# Editing an antibody against ribosomal protein Rps20

The target is cytosolic 40S ribosomal protein Rps20 from Sordariales.

Target sequence: MSGYNKEKEFGEAPKVHKIRITLSSRKVQALEKVCSELLERAKSKDLKAKGPVRLPTKTLKIMTRKTPCGEGSKTWDLYEMRIHKRLIDLTAPTEVVKQIIINIEAGVEVEVTIAA

Starting antibody Fv, numbered sequentially along each chain: VH: EVQLQESGPSLVKPSQTLSLTCSVTGDSDTDSNSSWIRKFPGNKLEYMGYIASSGRAYYHPSLKSRISITRDTSKNQYYLQLNSVTTEDTATYYCARSGMKYWGQGTSVTVSS VL: DIVLTQSPATLSVTPGDSVSLSCRASQSVDLLIHWYQQKSHESPRLLIKYQTLKQSGIPSRFSGSGSGTDFTLSINSVETEDFGMYFCQQDFFDTYTFGGGTKLEIK

This is the structural model for those sequences.
Amino acid sequence: MSGYNKEKEFGEAPKVHKIRITLSSRKVQALEKVCSELLERAKSKDLKAKGPVRLPTKTLKIMTRKTPCGEGSKTWDLYEMRIHKRLIDLTAPTEVVKQIIINIEAGVEVEVTIAA
Amino acid sequence: EVQLQESGPSLVKPSQTLSLTCSVTGDSDTDSNSSWIRKFPGNKLEYMGYIASSGRAYYHPSLKSRISITRDTSKNQYYLQLNSVTTEDTATYYCARSGMKYWGQGTSVTVSS
Amino acid sequence: DIVLTQSPATLSVTPGDSVSLSCRASQSVDLLIHWYQQKSHESPRLLIKYQTLKQSGIPSRFSGSGSGTDFTLSINSVETEDFGMYFCQQDFFDTYTFGGGTKLEIK
Repeated sequence: MSGYNKEKEFGEAPKVHKIRITLSSRKVQALEKVCSELLERAKSKDLKAKGPVRLPTKTLKIMTRKTPCGEGSKTWDLYEMRIHKRLIDLTAPTEVVKQIIINIEAGVEVEVTIAA
Repeated sequence: EVQLQESGPSLVKPSQTLSLTCSVTGDSDTDSNSSWIRKFPGNKLEYMGYIASSGRAYYHPSLKSRISITRDTSKNQYYLQLNSVTTEDTATYYCARSGMKYWGQGTSVTVSS
Repeated sequence: DIVLTQSPATLSVTPGDSVSLSCRASQSVDLLIHWYQQKSHESPRLLIKYQTLKQSGIPSRFSGSGSGTDFTLSINSVETEDFGMYFCQQDFFDTYTFGGGTKLEIK
């Protein structure tokens, strides 16, 4: 009947979501370490976790001139950057995910997406 | 289903090493974390630590200098070693799995000369 | 270190009474609080995870509520099988801790 606002003031009951954590880094070793740590934390909290799933590595290529005036040889520098990606799927309240993704090693980017 | 059973000595002398074994049957989840918890006289519980499926262990800071948790996945067993015990280590010791969803029956250990 | 303080230490009731058991954290643990029941000569039994999520097979008379520091386990109409110890536990911080427990006993 009137369950309206019943639990509002004491924190609403947590809703469990399917959550996708996408991790990316230029450093494969750091990425693998972070993935392992996140999975271990999730399992220590008895969460259903899947992954890590390897995603296609993104390669960025940037070409620049070696000198602004271009005298002498007309040469270019090629800068190549590989961005490795992994994903981990969890079933948990979003508040729990915040605790899992703390203290992520520098150089690893984390994106959290809530799925149905 | 998943069942856990602790085994080991019920009496250990001070300064010795306490060694306990947790045997897992019902063979369901090799990826789960495995932990040790103890209950002191007076009904106080202490989480001692866990070993992850990767083999990495985490320990309560107060025990870090004298605890070791290891496993043998081929036997589906994991182990607790607690060095240099005192009478303060007298407790019932439990193994647990899957974030303490599954518990063993517990084994009573007395540290006494 | 995070401390979980449970009160009362002992709660004497008659079957049919409704009760509330308190767990207070010295720092916020968000919703990462869990409740266990331990009857005499048995192992702890997980009742509730994440403040409110009842585990499979747990009777509807059990419920959990709270905020980041103050948590409550409620039992509506206590049954004789409910007597025993109740513990809260947090895993928000890396050092997991238990509360001191509340003994629910028959009057």

All structures and binding effects here are computed predictions, not experimental measurements.

## CDR-L1, CDR-H2 and neighbouring sites

The first trial makes VL L32F in the starting design, which has no reliable pose and so no assignable contacts. Is predicted binding tighter, looser or the same? Looser. The variant cannot be placed reliably either, leaving the cause unknown. The start remains the working design, which changes only when a trial improves on it.

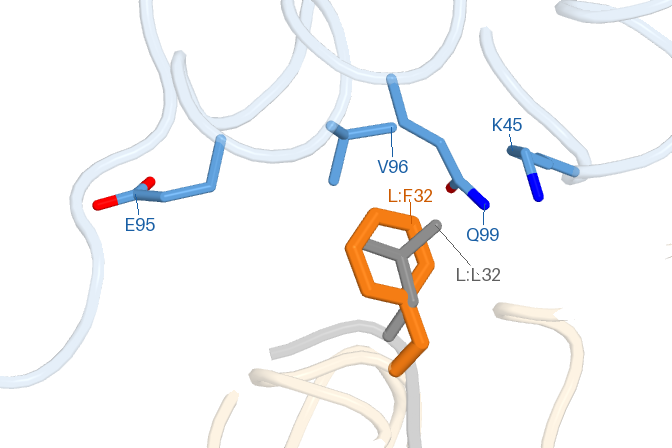
VL L32F, with the old side chain gray, the new one orange, and target K45, E95, V96 and Q99 blue. Only one of the repeated predictions is pictured each time, with dashes for its possible hydrogen bonds; only those that persist from model to model count as bonds in the text.

True or false: VH S54I/S98T, made in the same unplaced design, strengthens predicted binding? False; it weakens. Both serines become bulkier, branched residues, but no dependable pose emerges to explain the loss.

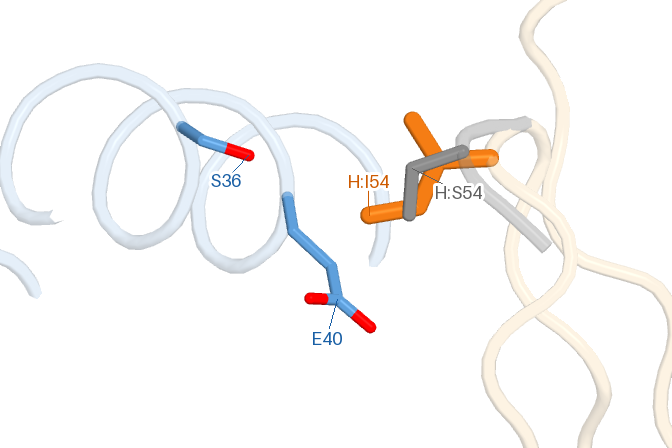
VH S54I with target S36 and E40.

Is VH S32G with VL L31I/L32F, again without earlier contacts to go on, worth synthesizing for tighter binding? Likely yes: predicted binding improves, and all three edits enter the working design.

A credible pose now appears. VL I31 rests against target P14, P93 and E95, and VL F32 against target E95, V96 and Q99, while VH G32 makes no lasting contact. The two VL side chains plausibly suit the nonpolar prolines and valine. Yet VL L32F alone was unfavorable, and no single edit can take the credit.

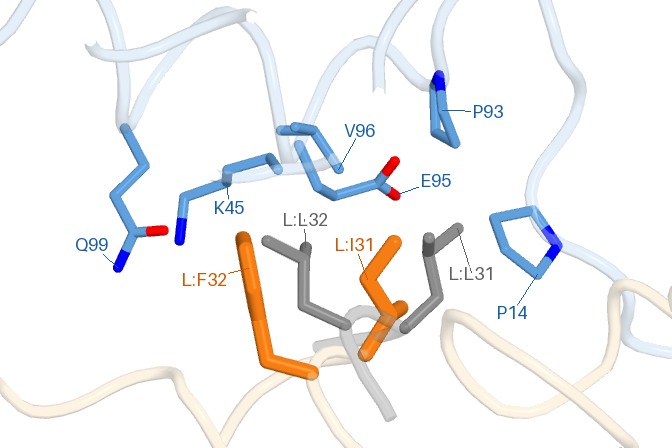
VL L31I/L32F with target P14, K45, P93, E95, V96 and Q99.

VH S54 hydrogen-bonds to E40 on a target helix. Does VH S54G raise, lower or preserve predicted binding? It lowers it. Glycine keeps no stable contact, so losing the hydroxyl's bond to the carboxylate is the likely cost.

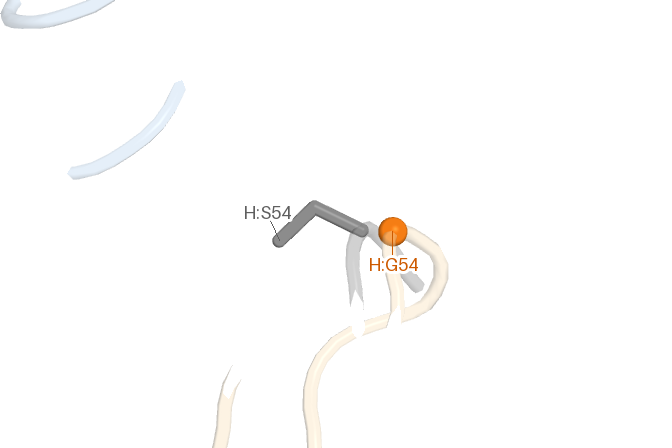
VH S54G, with the old binder laid onto the new pose and no target residue near enough to draw.

VL I31M/K49Q/F92L changes three sites. VL I31 lies against target P14, P93 and E95, framework VL K49 grazes target K45, and the VL F92 backbone hydrogen-bonds to target Q99. Tighter, looser or the same? Far looser, by prediction. The binder loses its reliable placement. Flexible methionine may fit the prolines less well than isoleucine, but the edits cannot be separated.

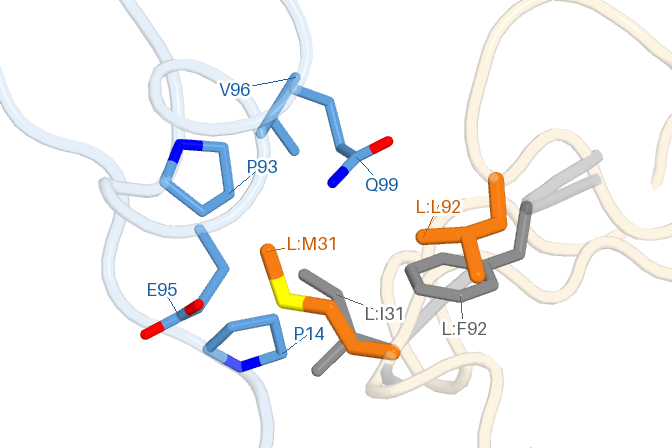
VL I31M/F92L with target P14, P93, E95, V96 and Q99.

## CDR-H3 and the surrounding loops

VH G99 only brushes target S44, while VL L53 sits against target V16. True or false: VH G99L with VL L53K strengthens binding? False; predicted binding is essentially unchanged, and neither edit is kept.

VH L99 meets target S44 and D46, but VL K53 holds no steady contact. The pose shifts, adding hydrogen bonds to target K43 and S36 and parting VL D30 from target E95, among other changes. Gains and losses may cancel.

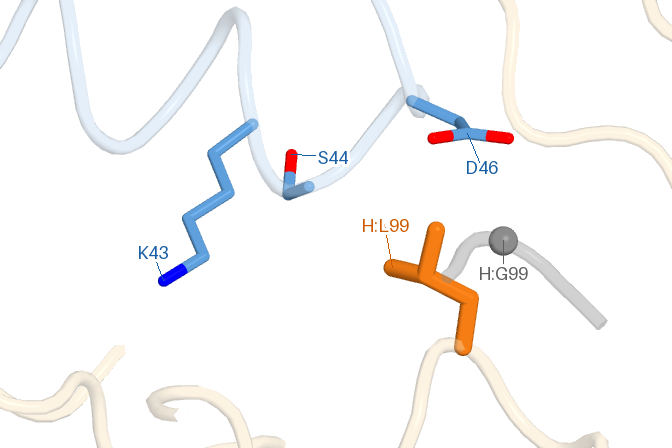
VH G99L with target K43, S44 and D46.

VH K101 just reaches target loop residue D46. Is VH K101R worth making for tighter binding? Yes, it is predicted to bind better, and it joins the working design. Arginine forms a salt bridge with target D46, and the VL D91 backbone gains a hydrogen bond to target K45. Since the charge stays the same, the benefit probably comes from arginine's reach and its broad guanidinium group, which pairs well with a carboxylate.

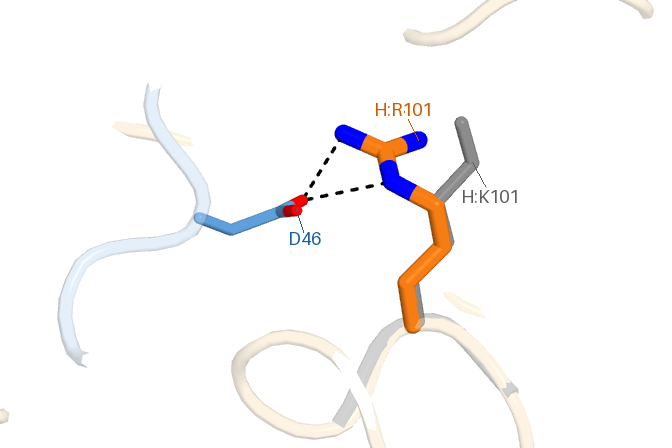
VH K101R with target D46, the old binder laid onto the new pose.

VH A52 packs against target E40, and VH S98 skims target D46. Does VH A52G/S98D raise, lower or preserve binding? It lowers predicted binding sharply. VH G52 hardly reaches target E40, and VH D98 puts a negative charge beside target D46. Repulsion and lost packing likely outweigh new contacts from VH N33 to target E40 and K43.

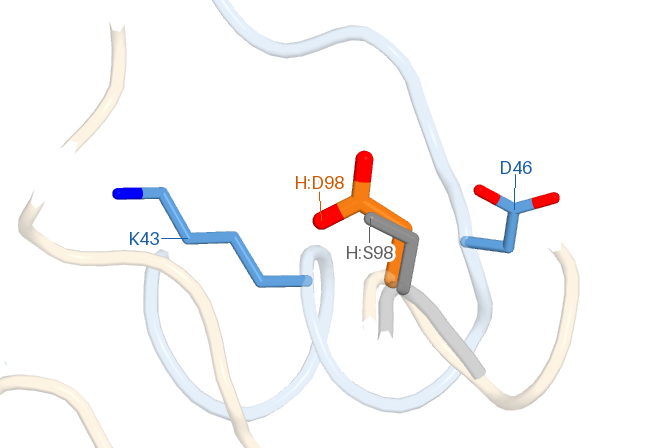
VH S98D with target K43 and D46.

VH D31 packs and forms a salt bridge with target K43, VH S98 grazes target D46, and VL F32 covers target E95, V96 and Q99. What is the verdict on VH D31E/S98D with VL F32Y: tighter, looser or the same? Much looser in the prediction, with no trustworthy pose. Both trials containing VH S98D fare badly, which fits charge repulsion, though neither isolates it.

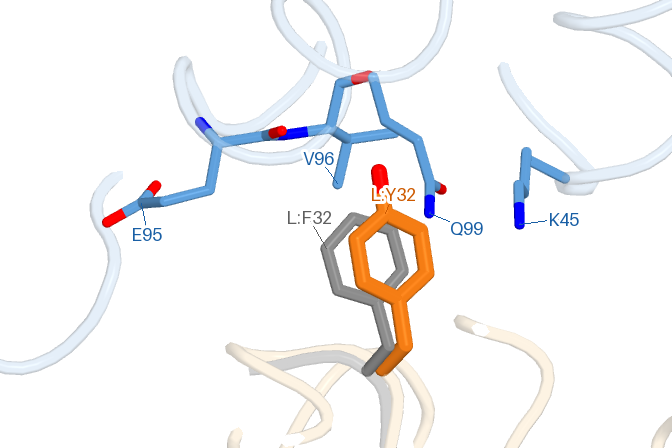
VL F32Y laid onto the earlier design's pose, with target K45, E95, V96 and Q99.

VH N33 rests on target S44, while VH M100 has no consistent partner on the target. True or false: VH N33Q/M100L strengthens binding? False; the prediction hardly moves, and the working design stays. VH Q33 still meets target S44 and VH L100 remains uninvolved, so these conservative edits seem to leave the interface intact.

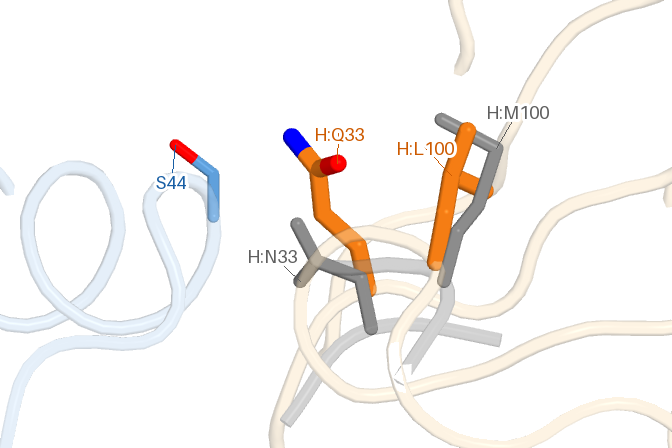
VH N33Q/M100L with target S44.

VL I31 contacts target P14, P93 and E95, and VL T52 also leans on target P14. Is VL I31L/T52Q worth synthesizing? No, it is expected to bind far worse.

VL Q52 lies along target E12, A13 and P14, hydrogen-bonding to the backbone of the first two, and VL Y96 gains a hydrogen bond to target S44. However, VL L31 misses target P93, and VL D30 leaves target E95. Isoleucine's shape may matter, though glutamine could also be responsible. Extra hydrogen bonds do not guarantee a better design.

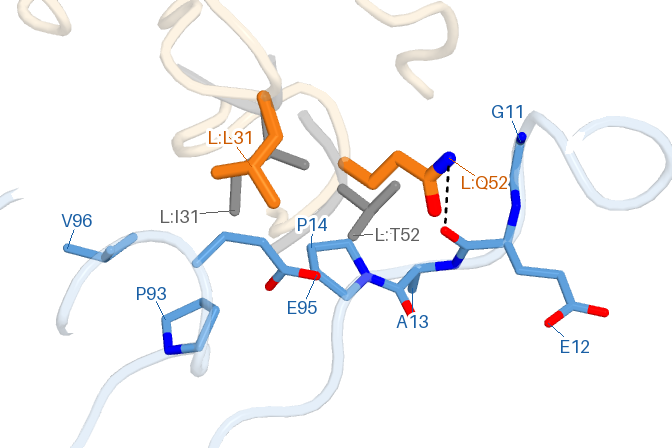
VL I31L/T52Q with target residues including E12, A13, P14, P93 and E95.

VH S98 lightly touches target D46, and VH G99 brushes target S44 and D46. Does VH S98H/G99A raise, lower or preserve predicted binding? It raises it, and both edits are carried forward.

The contacts do not explain the gain. Both positions still touch only lightly, with VH A99 also reaching target K45, while VH D31 and N33 lose their packing on target K43 and S44, respectively. One possibility is that the pair steadies CDR-H3.

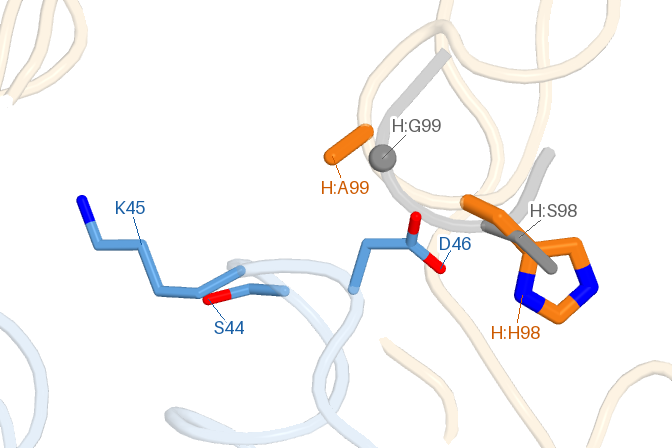
VH S98H/G99A with target S44, K45 and D46.

## Around CDR-L3 and CDR-L2

VL F92 hydrogen-bonds to target Q99 through its own backbone. Is VL F92Y tighter, looser or the same? About the same by prediction, so it is not adopted. The bond persists, probably because it needs nothing from the tip of the ring.

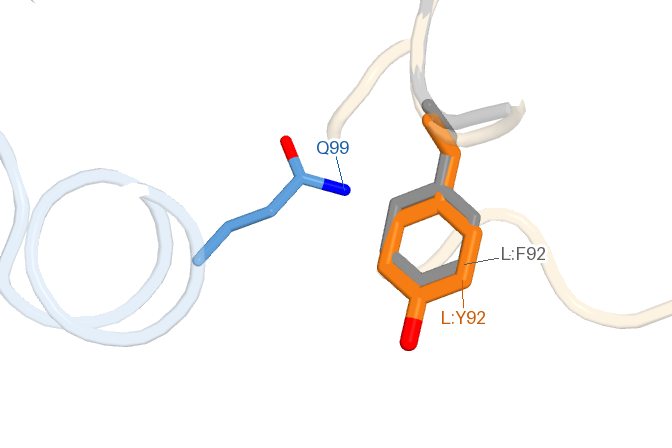
VL F92Y with target Q99.

VL D30 lies against the like-charged target E95. VL D91 holds target K45 by a salt bridge and a backbone hydrogen bond, and VL Y96 grazes that lysine. True or false: VL D30Y/D91L/Y96T strengthens binding? False; predicted binding becomes much weaker.

VL Y30 meets target E95 without repulsion, and VL T96 loses touch. VL L91 packs against target K45 and keeps the backbone bond, but cannot form the salt bridge. The pose shifts, adding some contacts but costing VL I31, F32 and Y50 packing on target E95, Q99 and V96, respectively. These losses and the missing charge pair plausibly dominate.

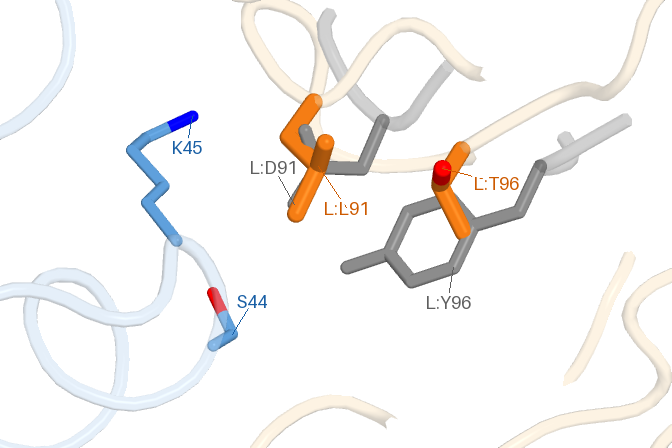
VL D91L/Y96T with target S44 and K45.

VL Y96 has only marginal contact with target K45. Is VL Y96W worth making for tighter binding? Probably not; modelled binding looks unchanged, and the edit is left out. Tryptophan skims target S44, and VL F92 gains packing on target Q99. Either ring seems tolerable at this lightly engaged site.

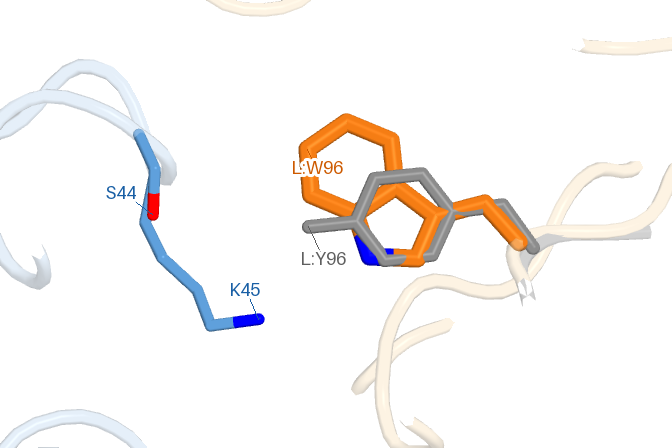
VL Y96W with target S44 and K45.

VH S54 hydrogen-bonds to target E40, and VL K49 brushes target K45 and D46. VL Y50 hydrogen-bonds to the backbone of target K45 and rests on target V96. Does VH S54K with VL K49S/Y50V raise, lower or preserve binding? It greatly lowers predicted binding, and no reliable pose remains. Valine lacks tyrosine's reach and hydroxyl, and losing the serine may hurt again, but their shares are unknown.

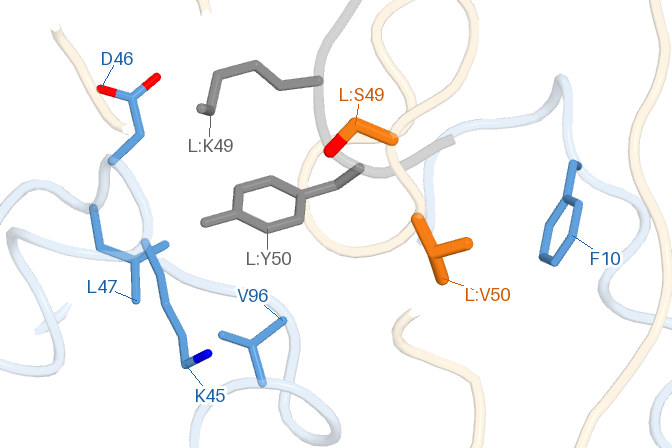
VL K49S/Y50V with target F10, K45, D46, L47 and V96.

## The whole interface

The best design carries VH S32G/S98H/G99A/K101R and VL L31I/L32F. It is predicted to bind far better than the start, with moderate confidence in its modelled interface.

Final sequence: VH: EVQLQESGPSLVKPSQTLSLTCSVTGDSDTDGNSSWIRKFPGNKLEYMGYIASSGRAYYHPSLKSRISITRDTSKNQYYLQLNSVTTEDTATYYCARHAMRYWGQGTSVTVSS VL: DIVLTQSPATLSVTPGDSVSLSCRASQSVDIFIHWYQQKSHESPRLLIKYQTLKQSGIPSRFSGSGSGTDFTLSINSVETEDFGMYFCQQDFFDTYTFGGGTKLEIK

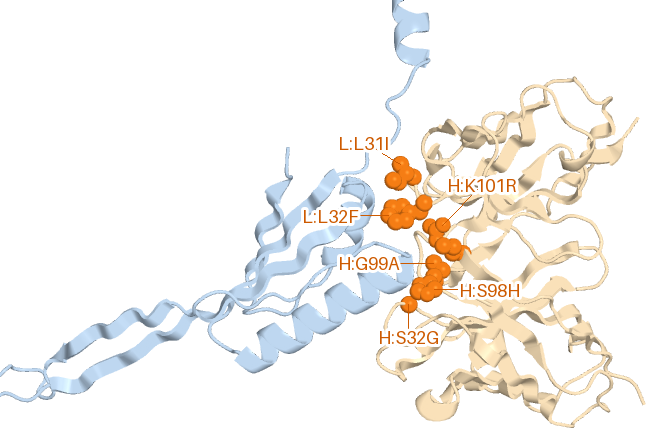
The final complex, with the target pale blue, the binder pale orange, and side chains that differ from the start as orange spheres.

The predictions favor shaped nonpolar side chains in CDR-L1: isoleucine at VL 31 against target P14 and P93, and phenylalanine at VL 32 against the target helix bearing E95, V96 and Q99. In CDR-L2, VL Y50 links target K45 and V96, while VL T52 and L53 cover target A13, P14 and V16.

At the target's charged residues, they favor complementary partners: arginine at VH 101 for D46, aspartate at VL 91 for K45, and a small hydroxyl at VH 54, beside VH A52, for E40. VH H98 and A99 are favored as a pair, and VL 92 and 96 tolerate the aromatic swaps tried.

They disfavor replacing VH S54. On the less direct evidence of combined edits, they also argue against an acid at VH 98 and against giving up VL I31, Y50 or D91.